Scientist: How does a small helical binder grip a surface where leucines, valines and a tryptophan lie among charged side chains? It has to cover the greasy parts without stranding the polar groups. That is the problem at this site on the bacterial ribonuclease VapC.

The target sequence is: MNVFVDTSAILAVLDAGDTNHAQAKAFWEKTVGAGEGLVCHNYILVETSAVILRRLGVEAVRVFEHDIVPVLRLVWVTSEVHESAASAHLLASRRTLSLVDCASFEIMRRIGIRSAFAFDRHFQEYGHELLPG

The starting minibinder, 82 residues long, is: MDERRERFFRFLASLVTEEEREPFSSFVADLRRRIRRAAERGLFDFSGEYYLFQLFLHFLRRDEGRELSSEQRERFRRFVRQ

Predicted structure:
Amino acid sequence: MNVFVDTSAILAVLDAGDTNHAQAKAFWEKTVGAGEGLVCHNYILVETSAVILRRLGVEAVRVFEHDIVPVLRLVWVTSEVHESAASAHLLASRRTLSLVDCASFEIMRRIGIRSAFAFDRHFQEYGHELLPG
Amino acid sequence: MDERRERFFRFLASLVTEEEREPFSSFVADLRRRIRRAAERGLFDFSGEYYLFQLFLHFLRRDEGRELSSEQRERFRRFVRQ
């Protein structure tokens, strides 16, 4: 089974001060141990790296790059996916819904992933199952 | 002293080939250092056995694309349960 991994989940896993940390860590360890597909795309990597650097510093970025990224399956955002995501982003016209979110939804649709490891309610609003729940 | 972690590294060692022995030794040394560094900085503790096993699988795949057999993966599951 494949699960899409959002920036909010990775932050919760890495930051012991995150209110979702315990829940995220438990789900992450269970899912990695089961050998389930943990999927994200390259816009998530860029967004996550930037947020981790600001919140937690460069040593946390080292952990992300060396110890988180290798267990992820990376999907590259194509020009077609980007154009579709940009259109959806502008049509929604919501400050809280990002281009990265829209790219995530488009990739999930294209590869048939219905479940997201995330703490961002937009995934549920757009019809996806939020994990761990 | 983490006797469990050392048993786990010995278990992983039982899964490598002769050719992989030296690179594996370096991989483990690097993992120990990264685990220690992350702990010193209050970062995420990635030293759990499920997590380390995924990093080990990534190590095996890098140059040669080698996968563990179903039997070897089941041995890991039994190790974790003991």

Colleague: The structures are modelled, so every effect on binding is a prediction rather than a measurement. The starting design has no reliable placement on the target.

Scientist: Take A38S, in the binder's second helix. Is it affinity-enhancing, affinity-reducing or neutral?

Colleague: Ala38 has no dependable contacts to compare. The change is predicted to enhance affinity, so this mutant becomes the incumbent, the design that further changes build on. Ser38 only grazes the target's Val63, which hardly explains the gain.

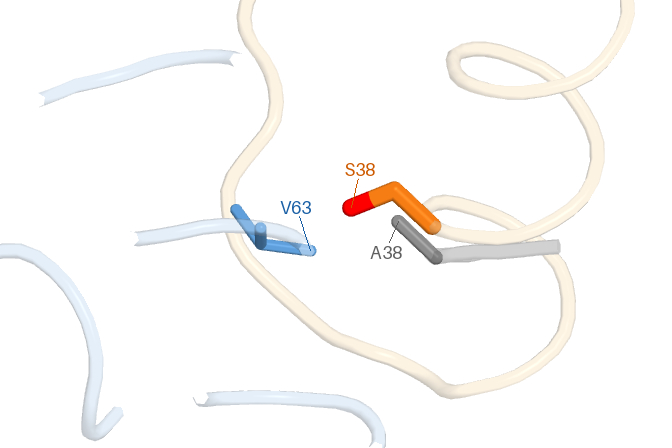
A38S beside target Val63, with the old side chain gray, the new one orange and the target blue. The close-ups each come from a single predicted structure, whose polar contacts are dashed; a bond that most other predictions lack is treated as absent in the text.

Scientist: What would you expect from F46Y, in the binder's loop?

Colleague: Phe46 rests against the target's Asp67. Expect much weaker binding, with no convincing docked position. Tyrosine adds only a hydroxyl, so there may be little room for a polar group at the ring's tip. Phe46 stays.

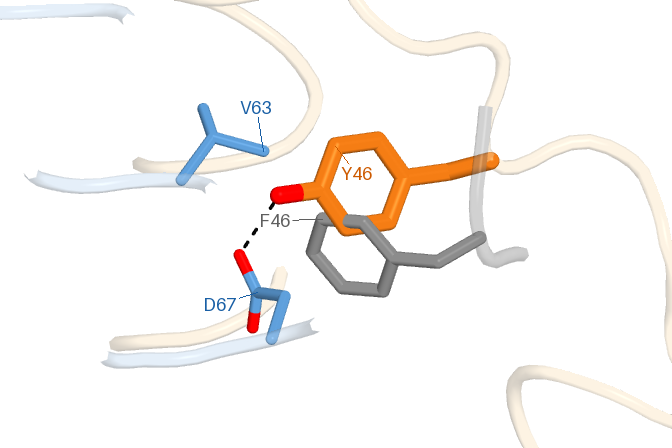
F46Y with target Val63 and Asp67.

Scientist: Is A39R, in the second helix, something I'd regret ordering?

Colleague: Ala39 makes no consistent contact with the target. No regrets: predicted binding improves, and the change is kept. Arg39 has no consistent contact either, but the loop shifts. Binder Gly42 and Phe44 gain backbone-to-backbone hydrogen bonds with target Ala16 and Leu14 respectively, while binder Leu43 trades target Glu59 and Val63 for Leu14. The benefit seems indirect.

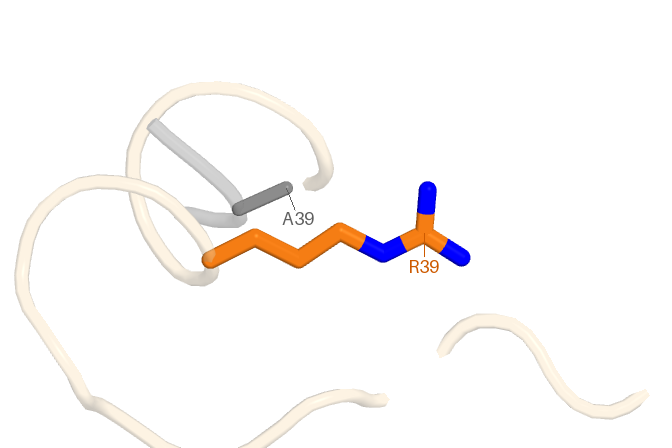
A39R, with no target residue near enough to draw.

Scientist: Judge the mutant combining R41N, L43W, D45H and F46R: does binding drop?

Colleague: Binder Arg41 lies against target Glu59, Leu43 against Leu14 and Ala60, and Phe46 against Asp67, while Asp45 brushes Lys25 and Glu29. Yes, computed binding drops steeply, and all four are discarded. The complex becomes uncertain, and this mutant cannot tell us which change is responsible.

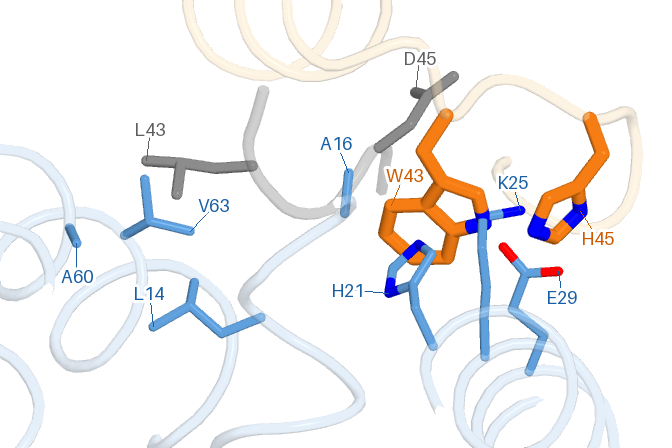
L43W and D45H overlaid on the earlier pose, near target residues including Leu14, Lys25, Glu29 and Ala60.

Scientist: Tell me plainly whether L43S helps or harms.

Colleague: Leu43 reaches from the loop to the target's Leu14 and Ala60. The change harms predicted binding badly, leaving no clear binding mode. Serine is probably too short and polar to cover those nonpolar side chains, and leucine stays.

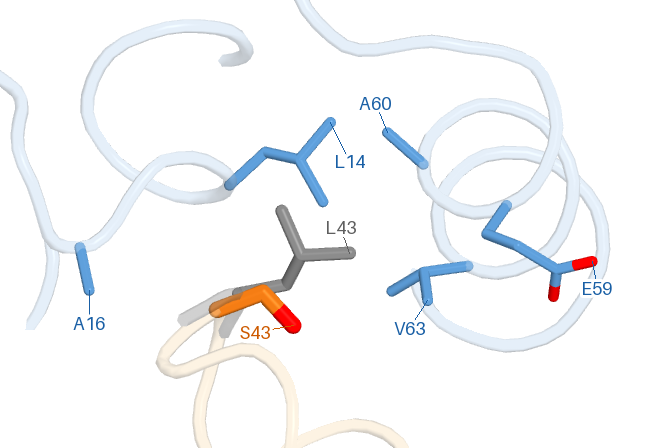
L43S overlaid on the earlier pose, with target Leu14, Ala16, Glu59, Ala60 and Val63.

Scientist: How would you classify R41S?

Colleague: Arg41, at the end of the second helix, leans on the target's Glu59. The change is strongly affinity-reducing in the model and is dropped. No trustworthy pose emerges, perhaps because serine cannot reach far enough to replace that packing.

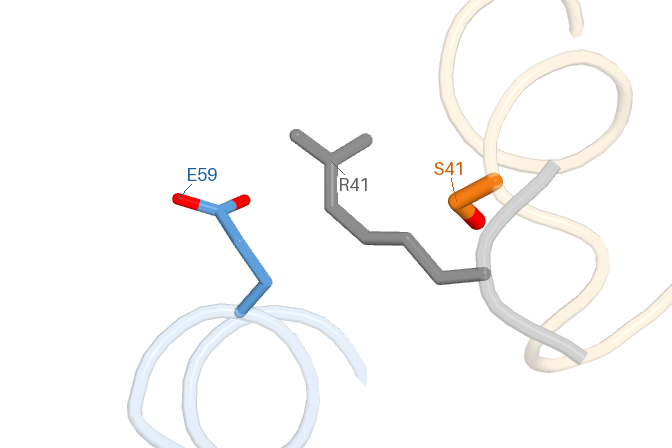
R41S with target Glu59.

Scientist: What should I expect if G42Y is applied?

Colleague: Gly42's backbone hydrogen-bonds to that of target Ala16. Expect far weaker binding, so the incumbent stands. The mutant's placement is unreliable; a large ring may crowd this turn, or the loop may miss glycine's flexibility.

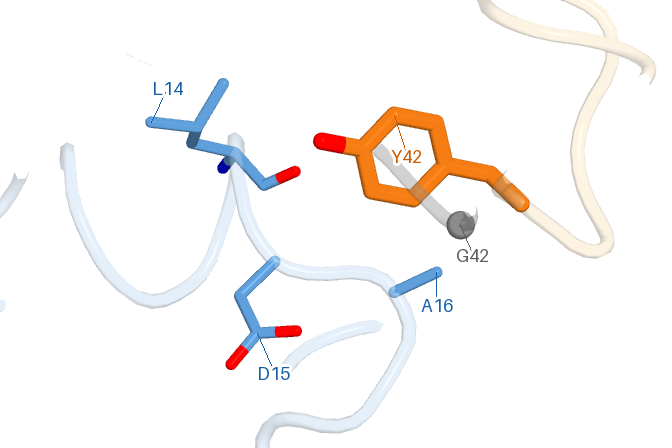
G42Y overlaid on the earlier pose, with target Leu14, Asp15 and Ala16.

Scientist: Would I regret ordering R41G?

Colleague: This again replaces the arginine resting on target Glu59. Probably, since modelled binding gets much worse, and Arg41 stays. The binder finds no definite seat. Glycine offers no side chain for packing and may also loosen the helix.

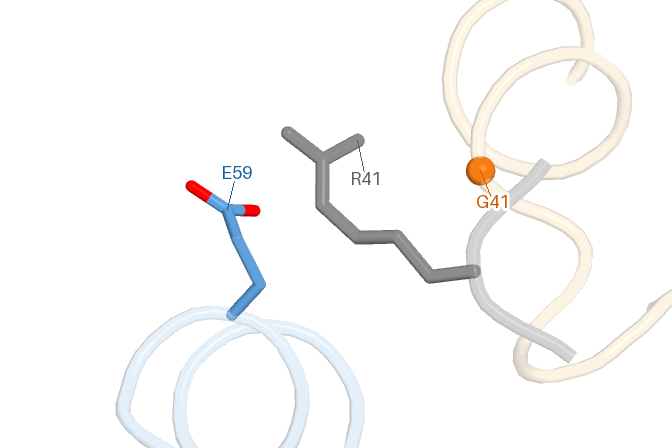
R41G with target Glu59.

Scientist: Judge Y50W, in the third helix: does binding drop?

Colleague: Tyr50 lies over the target's Gly33. Yes, predicted binding drops sharply, and the change is set aside. There is no reliable complex to inspect, but glycine lets a neighbouring helix approach closely, and the larger indole may not fit.

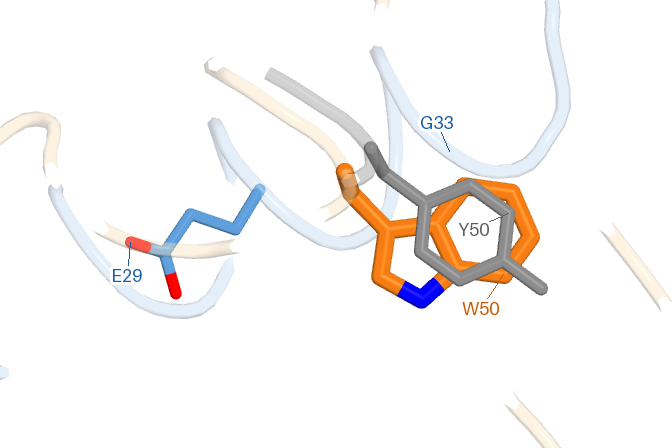
Y50W with target Glu29 and Gly33.

Scientist: Does F46L help or harm?

Colleague: Phe46 is the ring against target Asp67. Leucine harms computed binding greatly and is not kept. The docking becomes uncertain, suggesting that hydrophobicity alone is insufficient and that the ring's flat shape or reach matters.

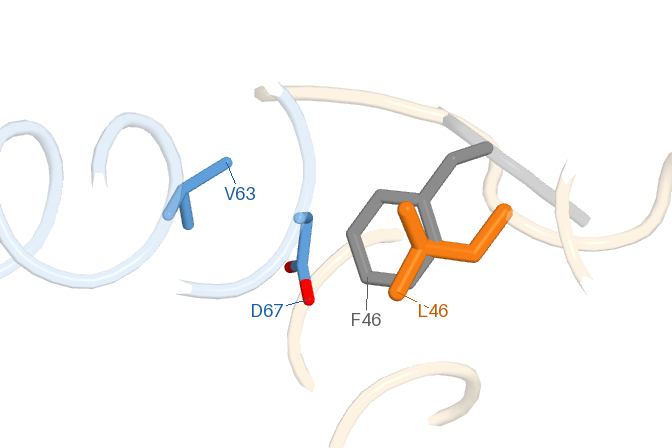
F46L with target Val63 and Asp67.

Scientist: Classify R34N for me.

Colleague: Arg34, in the second helix, lies against target His66 and Asp67 and forms a salt bridge with the latter. The prediction is strongly affinity-reducing, so arginine stays. No well-defined complex remains, plausibly because short, neutral asparagine cannot replace the charge pair.

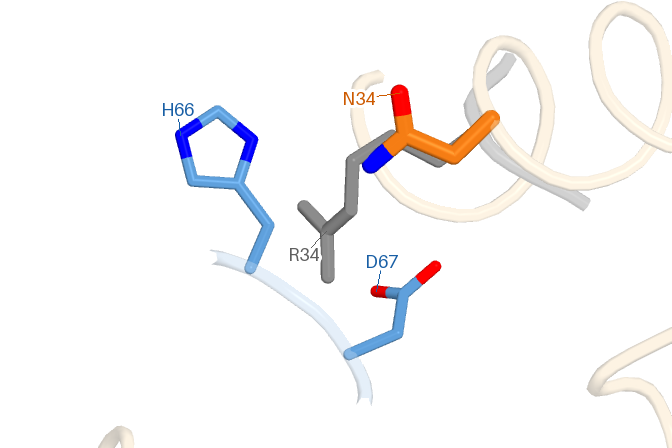
R34N with target His66 and Asp67.

Scientist: What would you expect with F46E?

Colleague: Phe46 still sits on target Asp67. Expect much weaker binding, and no change of incumbent. The model cannot place this mutant with confidence. Repulsion between carboxylates could contribute, but uncharged replacements fail too, so losing phenylalanine's particular fit is the likelier common cause.

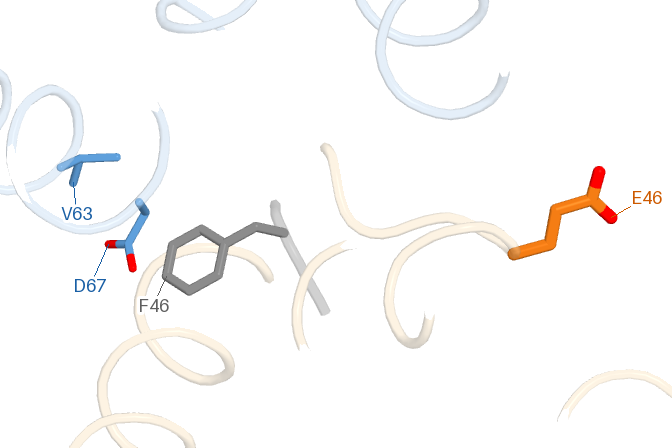
F46E overlaid on the earlier pose, with target Val63 and Asp67.

Scientist: Is Y51H an order I'd regret?

Colleague: Tyr51, in the third helix, nestles against target Trp28, Val32 and Val71, and hydrogen-bonds to Trp28 and the backbone of Asp67. No, predicted binding improves greatly, making this the incumbent. His51 keeps both hydrogen bonds and the packing on Trp28 and Val71, but releases Val32.

Elsewhere, binder Gln54 moves from target Val32 to Val71, and binder Leu55 gains target Pro70. Binder Arg34 and Phe44 lose their packing on target His66 and Trp28 respectively. The smaller ring may let the helix settle better while satisfying the same polar partners.

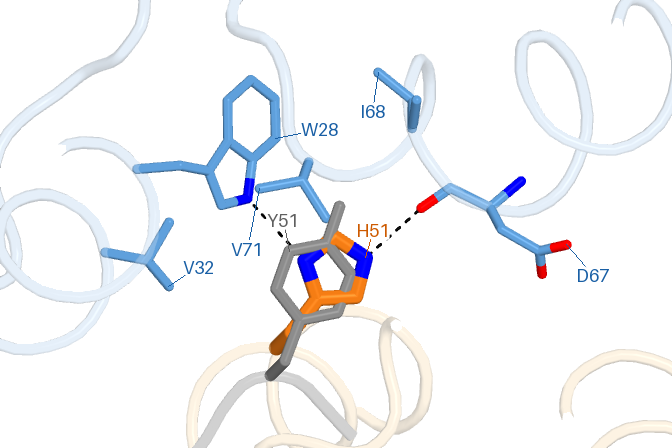
Y51H with target Trp28, Val32, Asp67, Ile68 and Val71.

Scientist: Judge Y50D: does binding drop?

Colleague: Tyr50 now covers target Val32 and Gly33. Yes, modelled binding drops, and the incumbent holds. Asp50 touches the same residues, but the loop loses its backbone bonds to target Ala16 and Leu14. Binder Leu43 slips from target Leu14 back to Glu59 and Val63, and binder Arg34 regains target His66. The cost appears to come from the displaced loop.

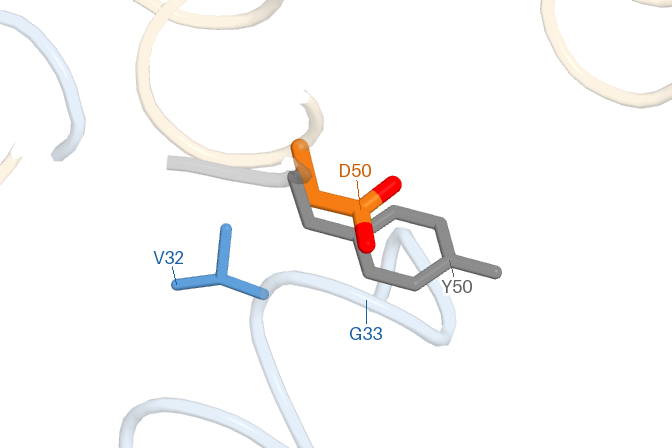
Y50D with target Val32 and Gly33.

Scientist: Plainly, do S26A, D30S, R41L and Y50D together help or harm?

Colleague: Ser26 and Asp30, in the second helix, have no lasting target contact. Arg41 meets target Glu59, and Tyr50 meets Val32 and Gly33. The set helps predicted binding, and all four are carried forward. Leu41 and Asp50 keep their predecessors' partners, and Ala26 and Ser30 gain none, so contacts don't explain the improvement. Since Y50D alone is unfavourable, something among the other changes apparently compensates, but none can be singled out.

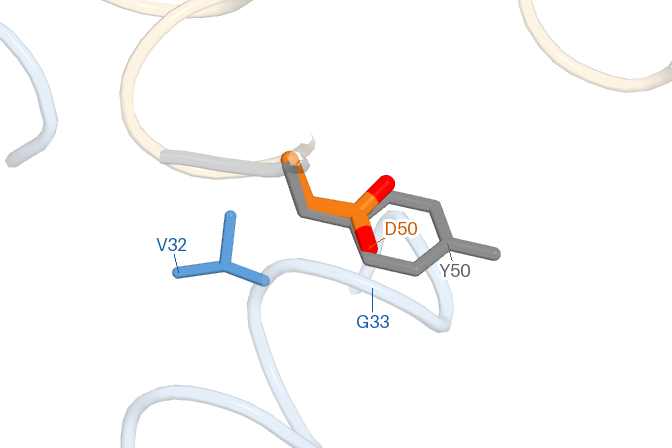
Y50D within the combined mutant, with target Val32 and Gly33.

Scientist: Is G42L affinity-enhancing, affinity-reducing or neutral?

Colleague: Gly42 still makes its backbone bond to target Ala16. The prediction is roughly neutral, so glycine stays. Leu42 preserves that bond, which needs no particular side chain. Glycine's flexibility therefore seems dispensable here, and tyrosine's trouble may be its ring, although that mutant has a different background.

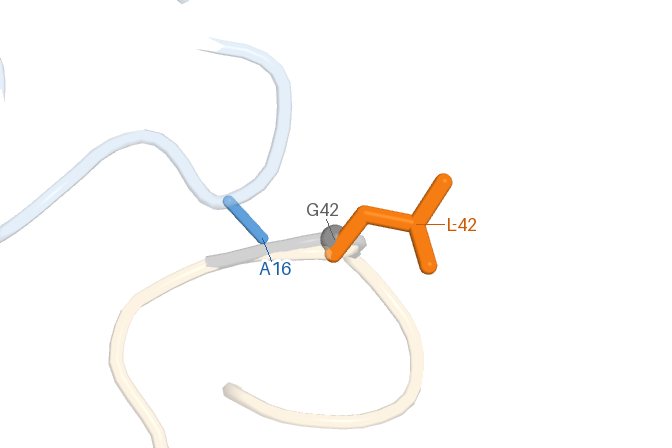
G42L with target Ala16.

Scientist: Which design comes out best overall?

Colleague: The one carrying S26A, D30S, A38S, A39R, R41L, Y50D and Y51H. It has a confidently modelled interface and far better predicted binding than the start.

Its sequence is: MDERRERFFRFLASLVTEEEREPFSAFVASLRRRIRRSRELGLFDFSGEDHLFQLFLHFLRRDEGRELSSEQRERFRRFVRQ

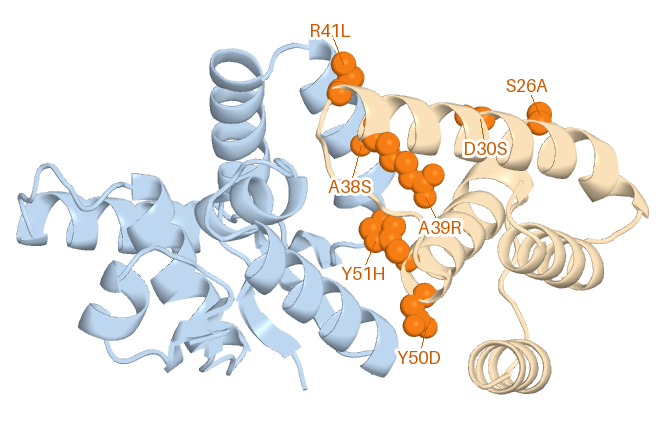
The whole final complex, with the target pale blue, the binder pale orange and side chains that differ from the start as orange spheres.

Scientist: So what does this target want from a binder?

Colleague: The predictions favor a closely fitted loop between two contacting helices. In the second helix, they favor a long, positive Arg34 paired with target Asp67, and a side chain at 41 large enough to reach target Glu59. Leucine serves there in the combined mutant, so charge seems optional.

In the loop, the backbones of residues 42 and 44 bond to target Ala16 and Leu14. Nonpolar Leu43 covers target Leu14 and Ala60, and Phe46 rests on target Asp67. Phe44, though never varied, lies among target Val13, Leu14, Lys25, Trp28 and Ile68 in the final model.

In the third helix, they favor compact, hydrogen-bonding His51 beside target Trp28 and the Asp67 backbone. Around it, binder Asp50 meets target Val32 and Gly33, Gln54 meets Val71, Leu55 meets Asp67 and Pro70, and His58 meets Pro70.

They disfavor asparagine at binder position 34, serine or glycine at 41, tyrosine at 42, serine at 43, and tryptophan at 50, or aspartate there without its accompanying changes. At 46, they prefer phenylalanine to every replacement tried.